The target is a DUF1330 domain-containing protein from Alphaproteobacteria.

Target sequence: MPAYMVILAEINDPAAFRCYALKAAKLITEFGGEYIVRGIGESECLEGDWPDTTRLVISKWPSMATARAFWHSEAYAEIKKLRQGNATVRVRLIEGIEDL

Starting nanobody, numbered sequentially along the chain: ELQLVESGGGLVQAGGSLTVSCAASGRISSNNLMGWSRQAPGKERELVAGILSNGYTIYADSVKGRFTISRDNAKNTLYLQMNSLKPEDTAMYYCAALVISITSSGDYSSKWYWGQGTQVTVSG

The two are predicted to dock like this:
């Protein structure tokens, strides 16, 4: 079963957050993850109150287990410090449906 | 260069147990991920179990509750205890390590190391 890590981010310092994002992206790839939504393309709020300042990022993982290994790694704990004070984030790891 | 050597594979009847071991030739930094992957004929290699330097463990759903990963840091040895074995557990079992060196600025280098594998065959 694939897994998805869904991130909602309010970015205070875009340049500092970009530095974090680049290093995190590389580490995600090392653990087998892949971004499928990076929040830099066109987006449109079709219903509800979804501010333009809220960035959505989605990564896909081969399993819940691989996503957890990344999240709980000491390497990610160091990289995560780079976003402290530069963004407010909410992160949810969600099991997907089977791949066809 | 880190070398990983698996041992303990073999033939076992369904319902049986087997322990495989992986000896590492050098010290592993605190940022390491170590684990076991397996590959059956005609299938892609899949993660079976992993253990982080901080002791956090992960398991594939297909083996959770049957397999236990452990590590002896003094011996630089990784273990996989496999219980209640099924024919579908038949595969080449590979030990792997992801070695990461990271600075306080978040710059890092990383490398995967793989063993040669040990065959586990489960007969019905």
């Amino acid at each position: 079963m694939p897994a998805y890590m869904v991130i909602l981010a309010e970015i205070n310092d875009p340049a500092a957050f970009r530095c974090y994002a680049l290093k995190a992206a590389k580490l995600i790839t090392e653990f087998g993850g892949e971004y499928i939504v990076r929040g830099i393309g066109e987006s449109e709020c079709l219903e509800g109150d979804w501010p333009d300042t809220t960035r959505l990022v989605i990564s896909k993982w081969p399993s819940m287990a691989t996503a957890r290994a990344f999240w709980h790694s000491e390497a990610y704990a160091e990289i995560k410090k780079l976003r402290q004070g530069n963004a407010t984030v909410r992160v949810r790891l969600i099991e997907g449906i089977e791949d066809l | 260069e880190l070398q990983l050597v698996e041992s303990g594979g073999g033939l076992v009847q369904a319902g049986g147990s087997l322990t495989v071991s992986c000896a590492a030739s050098g010290r592993i930094s605190s940022n390491n991920l170590m684990g076991w992957s397996r590959q059956a004929p005609g299938k892609e290699r899949e993660l079976v179990a992993g253990i982080l330097s901080n002791g956090y463990t992960i398991y594939a759903d297909s083996v959770k509750g049957r397999f236990t990963i452990s590590r002896d840091n003094a011996k630089n040895t990784l273990y996989l205890q496999m219980n209640s074995l099924k024919p579908e557990d038949t595969a080449m079992y590979y030990c792997a390590a992801l070695v990461i060196s990271i600075t306080s600025s978040g710059d890092y280098s990383s490398k995967w190391y793989w063993g040669q594998g040990t065959q586990v065959t489960v007969s019905g």

Every structure and outcome here comes from computation, not from measurement.

## Y56H in CDR2

Q: Does Y56H weaken predicted binding?

A: Yes, by a wide margin. The binder's Tyr56 rests against the target's Arg68 and His72, and a smaller, more polar histidine may cover them less well. The variant has no reliable pose to confirm this.

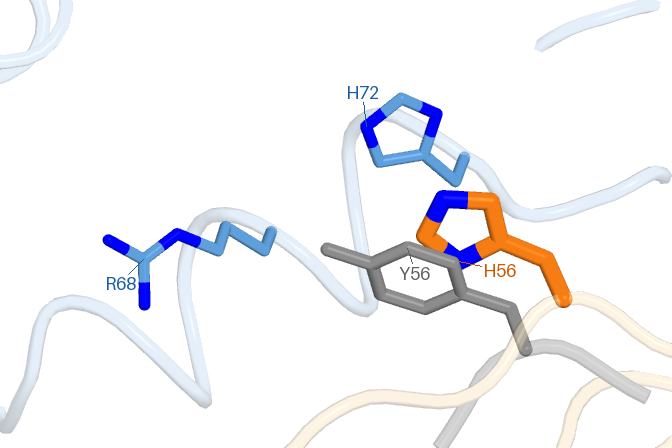
Y56H, with the old side chain in gray, the new one in orange, and target residues Arg68 and His72 in blue. In every panel, a dashed line is a polar contact in that particular model; the discussion ignores those that don't recur across predictions.

## S105L in CDR3

Q: Is S105L likely to make the binder stickier?

A: No, predicted binding is about the same. Serine and leucine alike only graze the target's Lys23 and Leu82, so the added hydrophobic surface seems to go unused. The binder's Tyr56 loses contact with the target's Arg68, at no apparent cost.

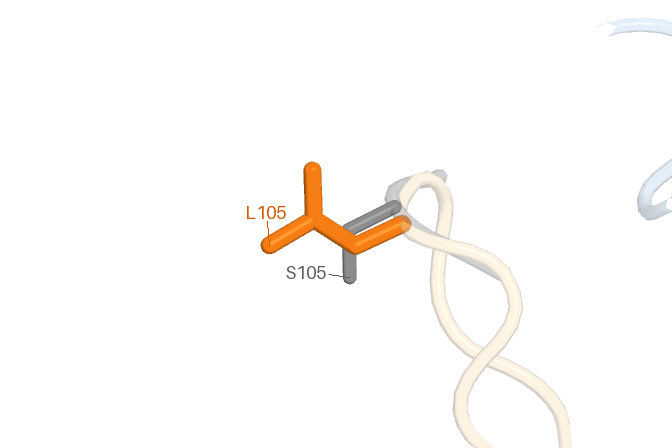
S105L, with no target residue near enough to draw.

## S30R in CDR1

Q: Verdict on S30R?

A: Predicted to be neutral. The binder's Ser30 hardly reaches the target's Glu74, while arginine forms a salt bridge with it. The cost of desolvating and ordering a long side chain may cancel that attraction.

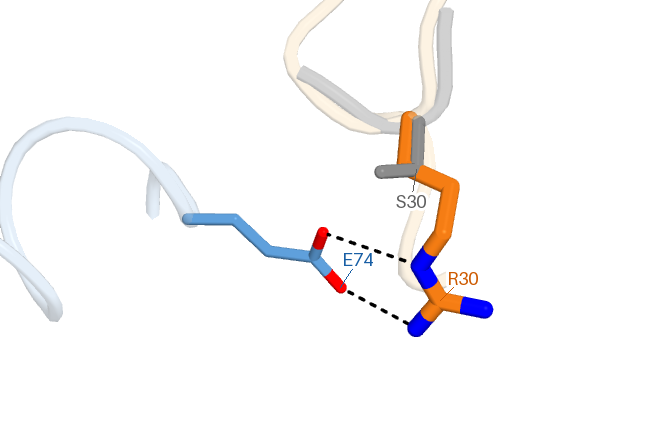
S30R beside the target's Glu74.

## N31R in CDR1

Q: Might N31R make this a weaker binder?

A: Yes, it is predicted to be weaker. The binder's Asn31 lightly touches the target's Glu74 and Ala75. Arginine may be too bulky here despite the nearby acid, but the variant's placement is too uncertain to tell.

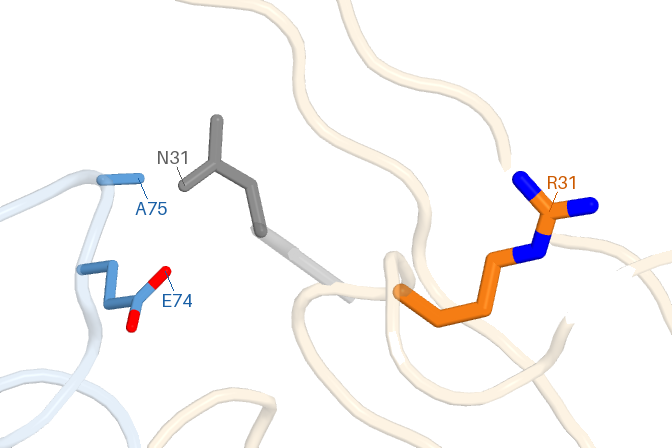
N31R laid onto the parent's pose, with the target's Glu74 and Ala75.

## I102K in CDR3

Q: Should we expect a tighter grip from I102K?

A: No, expect a looser one. The binder's Ile102 lies against Ala75, Glu78 and Ile79 on a target helix, where lysine finds no stable contact. The binder's Tyr108 also loses its hold on the target's Lys26, and gains elsewhere do not compensate. Despite its glutamate, this patch appears to prefer a hydrophobic partner.

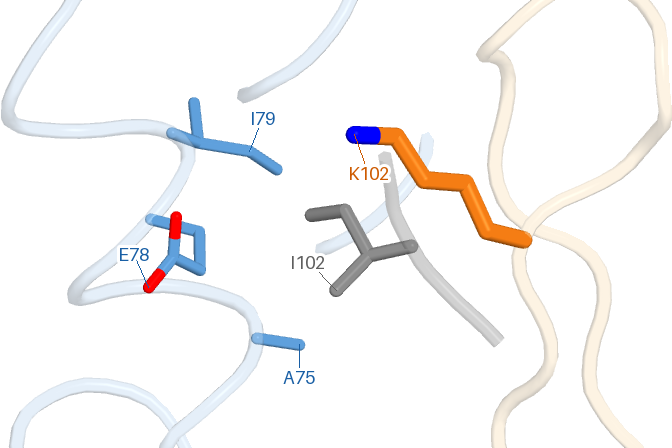
I102K with the target's Ala75, Glu78 and Ile79.

## Y59N in CDR2

Q: What is the verdict on Y59N?

A: Detrimental, in the prediction. Both tyrosine and asparagine merely brush the target's Ala65, so the contacts do not explain the drop.

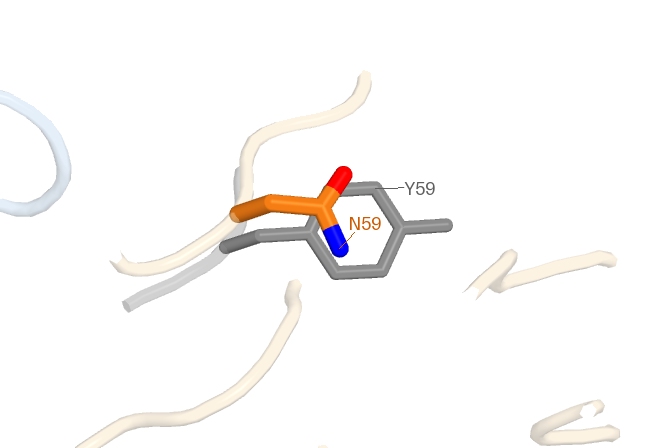
Y59N, with no target residue close enough to show.

## G106D in CDR3

Q: Does G106D weaken the binder?

A: Yes, computed binding falls. The binder's Gly106 skims the target's Lys23, Ile79 and Leu82, whereas aspartate skims only Lys23. Some contacts appear elsewhere, but the binder's Ile102 comes away from the target's Ala75 and Ile79, suggesting that the loop shifts.

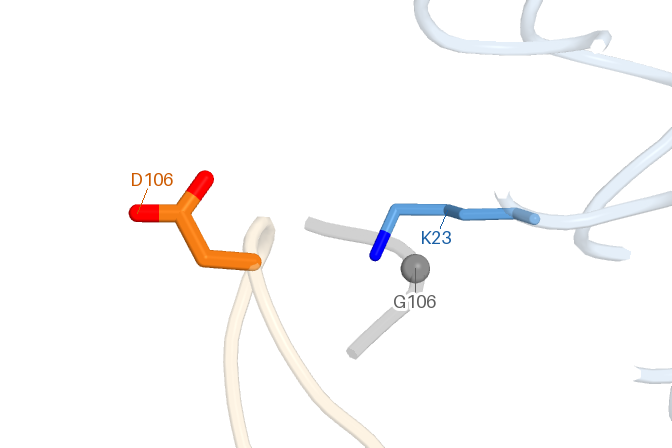
G106D near the target's Lys23, with the parent laid onto the new pose.

## G106E in CDR3

Q: Is G106E likely to be stickier than the parent?

A: No, it is predicted to be less sticky. Glutamate also just grazes the target's Lys23, which loses its salt bridge to the binder's Asp107. Both acidic variants separate the binder's Ile102 from the target's Ile79, so the loop may need glycine's size or flexibility, or may tolerate extra negative charge poorly.

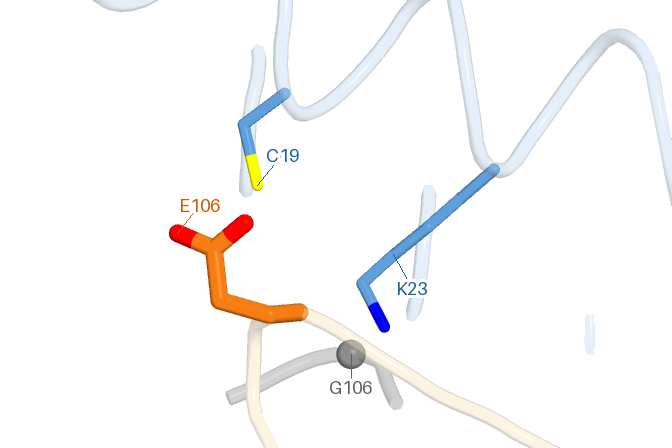
G106E near the target's Cys19 and Lys23, with the parent laid onto the new pose.

## Y108F in CDR3

Q: Verdict on Y108F?

A: Predicted to be beneficial, and this variant replaces the starting design as the parent. The binder's Tyr108 hydrogen-bonds to the target backbone at Lys26 and Leu27, and presses against both residues and Ile79. Phenylalanine keeps the packing with Lys26 and Leu27, while the binder's Trp112 gains a hydrogen bond to the target's Glu30. The ring seems to be what matters, and burying the hydroxyl may cost more than it returns.

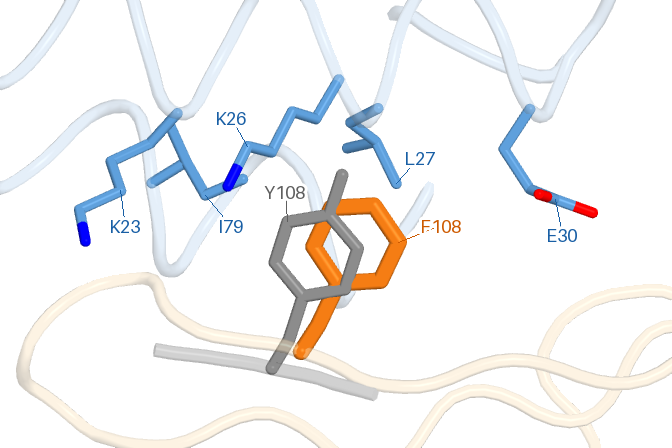
Y108F among the target's Lys23, Lys26, Leu27, Glu30 and Ile79.

## S110K in CDR3

Q: Would S110K make the new parent a weaker binder?

A: Yes, far weaker by prediction. The binder's Ser110 sits against the target's Glu30 and hydrogen-bonds to it. Lysine offers a complementary charge, yet yields no trustworthy pose. It may simply be too long for the space.

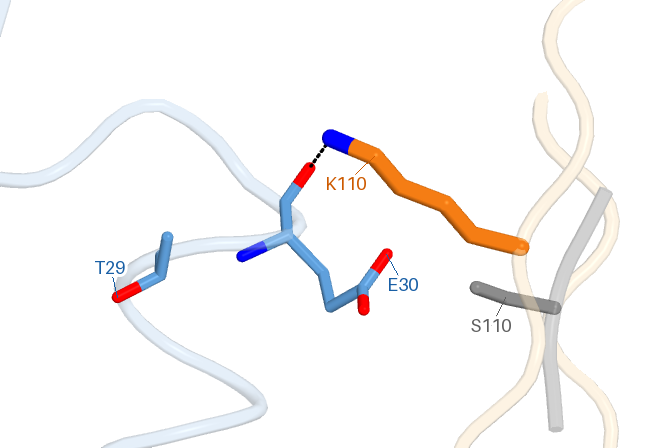
S110K beside the target's Thr29 and Glu30.

## F108K in CDR3

Q: Is F108K likely to strengthen binding?

A: No, modelled binding drops sharply, and the variant cannot be placed with confidence. The binder's Phe108 leans on the target's Lys26 and Leu27. Tyrosine and phenylalanine both offer a broad, flat face there, which a flexible, charged lysine probably cannot replace.

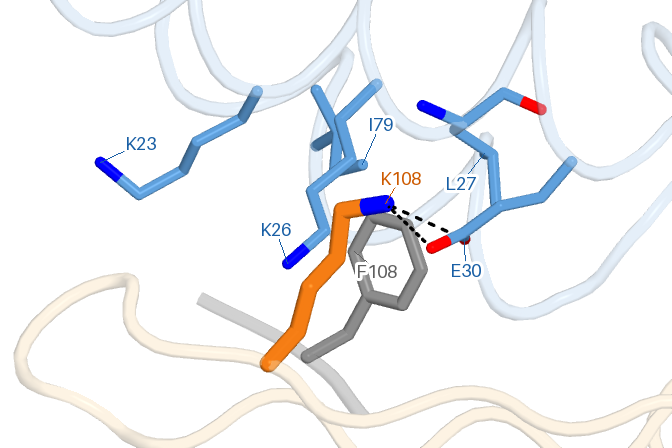
F108K among the target's Lys23, Lys26, Leu27, Glu30 and Ile79.

## S53R in CDR2

Q: How does S53R fare?

A: It improves predicted binding and joins Y108F in the parent. The binder's Ser53 hydrogen-bonds to the target's Glu74, while arginine lies against that glutamate and forms a salt bridge. This position may present the charge at a better angle than binder positions 30 and 31 do.

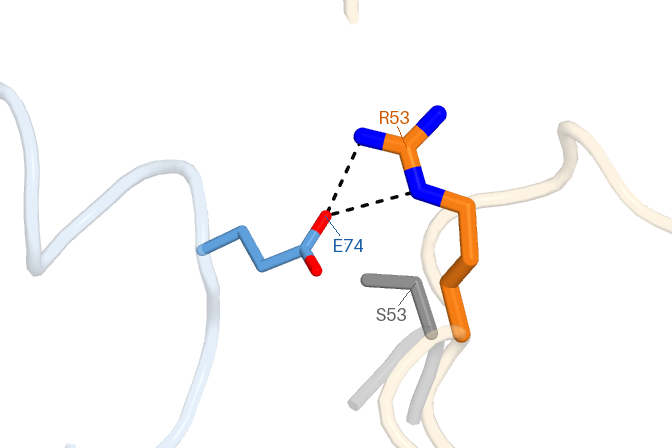
S53R beside the target's Glu74.

## I58V in CDR2

Q: Does I58V make the binder weaker?

A: Not weaker; predicted to be stronger, in fact, so the edit is carried forward. The binder's Ile58 meets the target's Ala65 and Ala69. Valine keeps both and adds the target's Arg68, perhaps because a shorter side chain lets the helix settle closer.

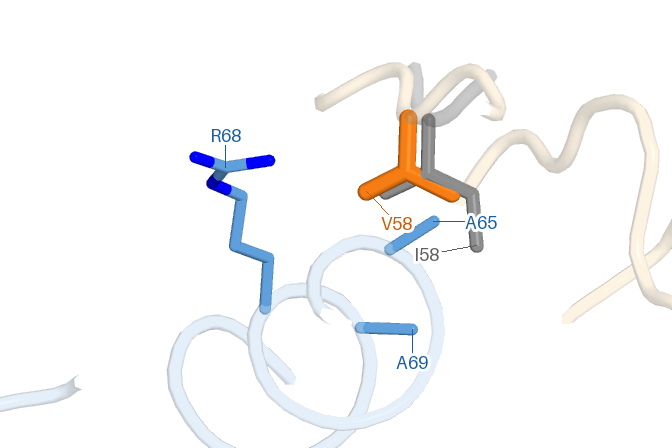
I58V with the target's Ala65, Arg68 and Ala69.

## L98R in CDR3

Q: Is L98R likely to make the binder stickier?

A: No, it is expected to be far less sticky. Arginine keeps leucine's contact with the target's Phe31 and adds a salt bridge to Glu30. However, the binder's Leu33 loses Phe31, and its Leu52 loses the target's Ala69 and Ser73. The disturbed packing seems to outweigh the new charge pair.

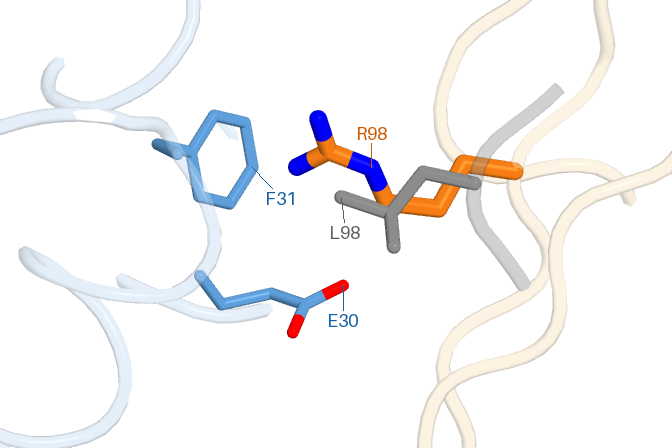
L98R with the target's Glu30 and Phe31.

## S104K in CDR3

Q: Verdict on S104K?

A: Neutral, as computed, so the parent stays. Like serine, lysine makes only glancing contact with the target's Glu78 and Leu82, and no salt bridge forms.

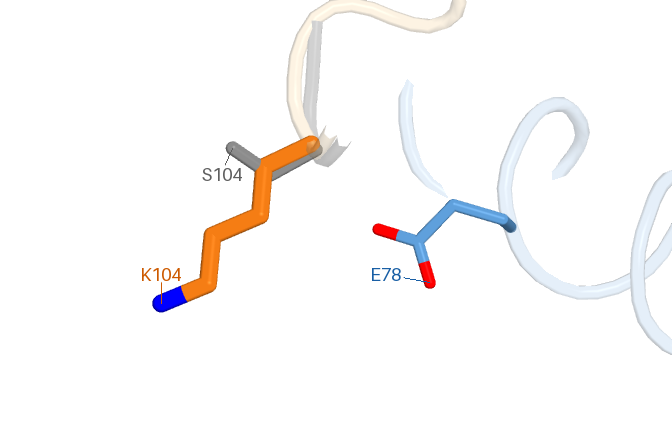
S104K near the target's Glu78.

## S110K on the updated parent

Q: With S53R and I58V in place, does S110K weaken binding?

A: Yes, predicted binding is again far weaker. The edit removes the serine that hydrogen-bonds to the target's Glu30, and no dependable pose emerges. The repeat suggests a local problem that the CDR2 edits cannot offset.

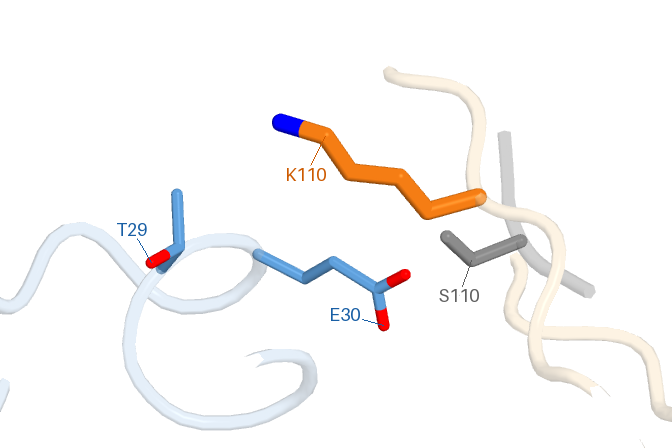
S110K on the updated parent, with the target's Thr29 and Glu30.

## The best design

The best design carries S53R, I58V and Y108F. It ranks far above the start, and its interface is predicted with confidence.

Final sequence: ELQLVESGGGLVQAGGSLTVSCAASGRISSNNLMGWSRQAPGKERELVAGILRNGYTVYADSVKGRFTISRDNAKNTLYLQMNSLKPEDTAMYYCAALVISITSSGDFSSKWYWGQGTQVTVSG

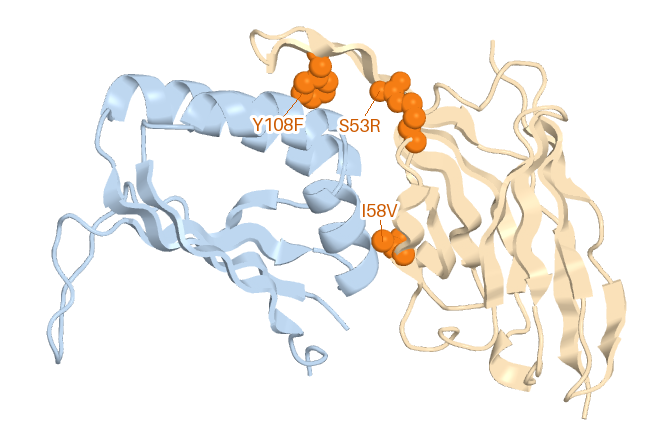
The final complex, with the target in pale blue, the binder in pale orange and the edited side chains as orange spheres.

## What this target wants

The predictions favor hydrophobic packing against the target's helices. The binder's Leu33, Leu98 and Ile100 gather around the target's Phe31, and its Ile102 covers the target's Ala75, Glu78 and Ile79. Binder position 108 suits an aromatic ring, best without the hydroxyl, against the target's Lys26 and Leu27. In CDR2, Leu52, Tyr56 and a compact Val58 follow the target helix from Ala65 to His72.

The favored polar contacts depend on placement: the binder's Arg53 pairs with the target's Glu74, and its small Ser110 with the target's Glu30. The binder's Asp107 and Trp112 also engage the target's Lys23 and Glu30 respectively, though no variant edits them.

The predictions disfavor positive side chains at binder positions 31, 98, 102, 108 and 110, acids in place of Gly106, histidine at 56 and asparagine at 59. A nearby opposite charge is not enough to justify an edit, especially when existing packing is at stake.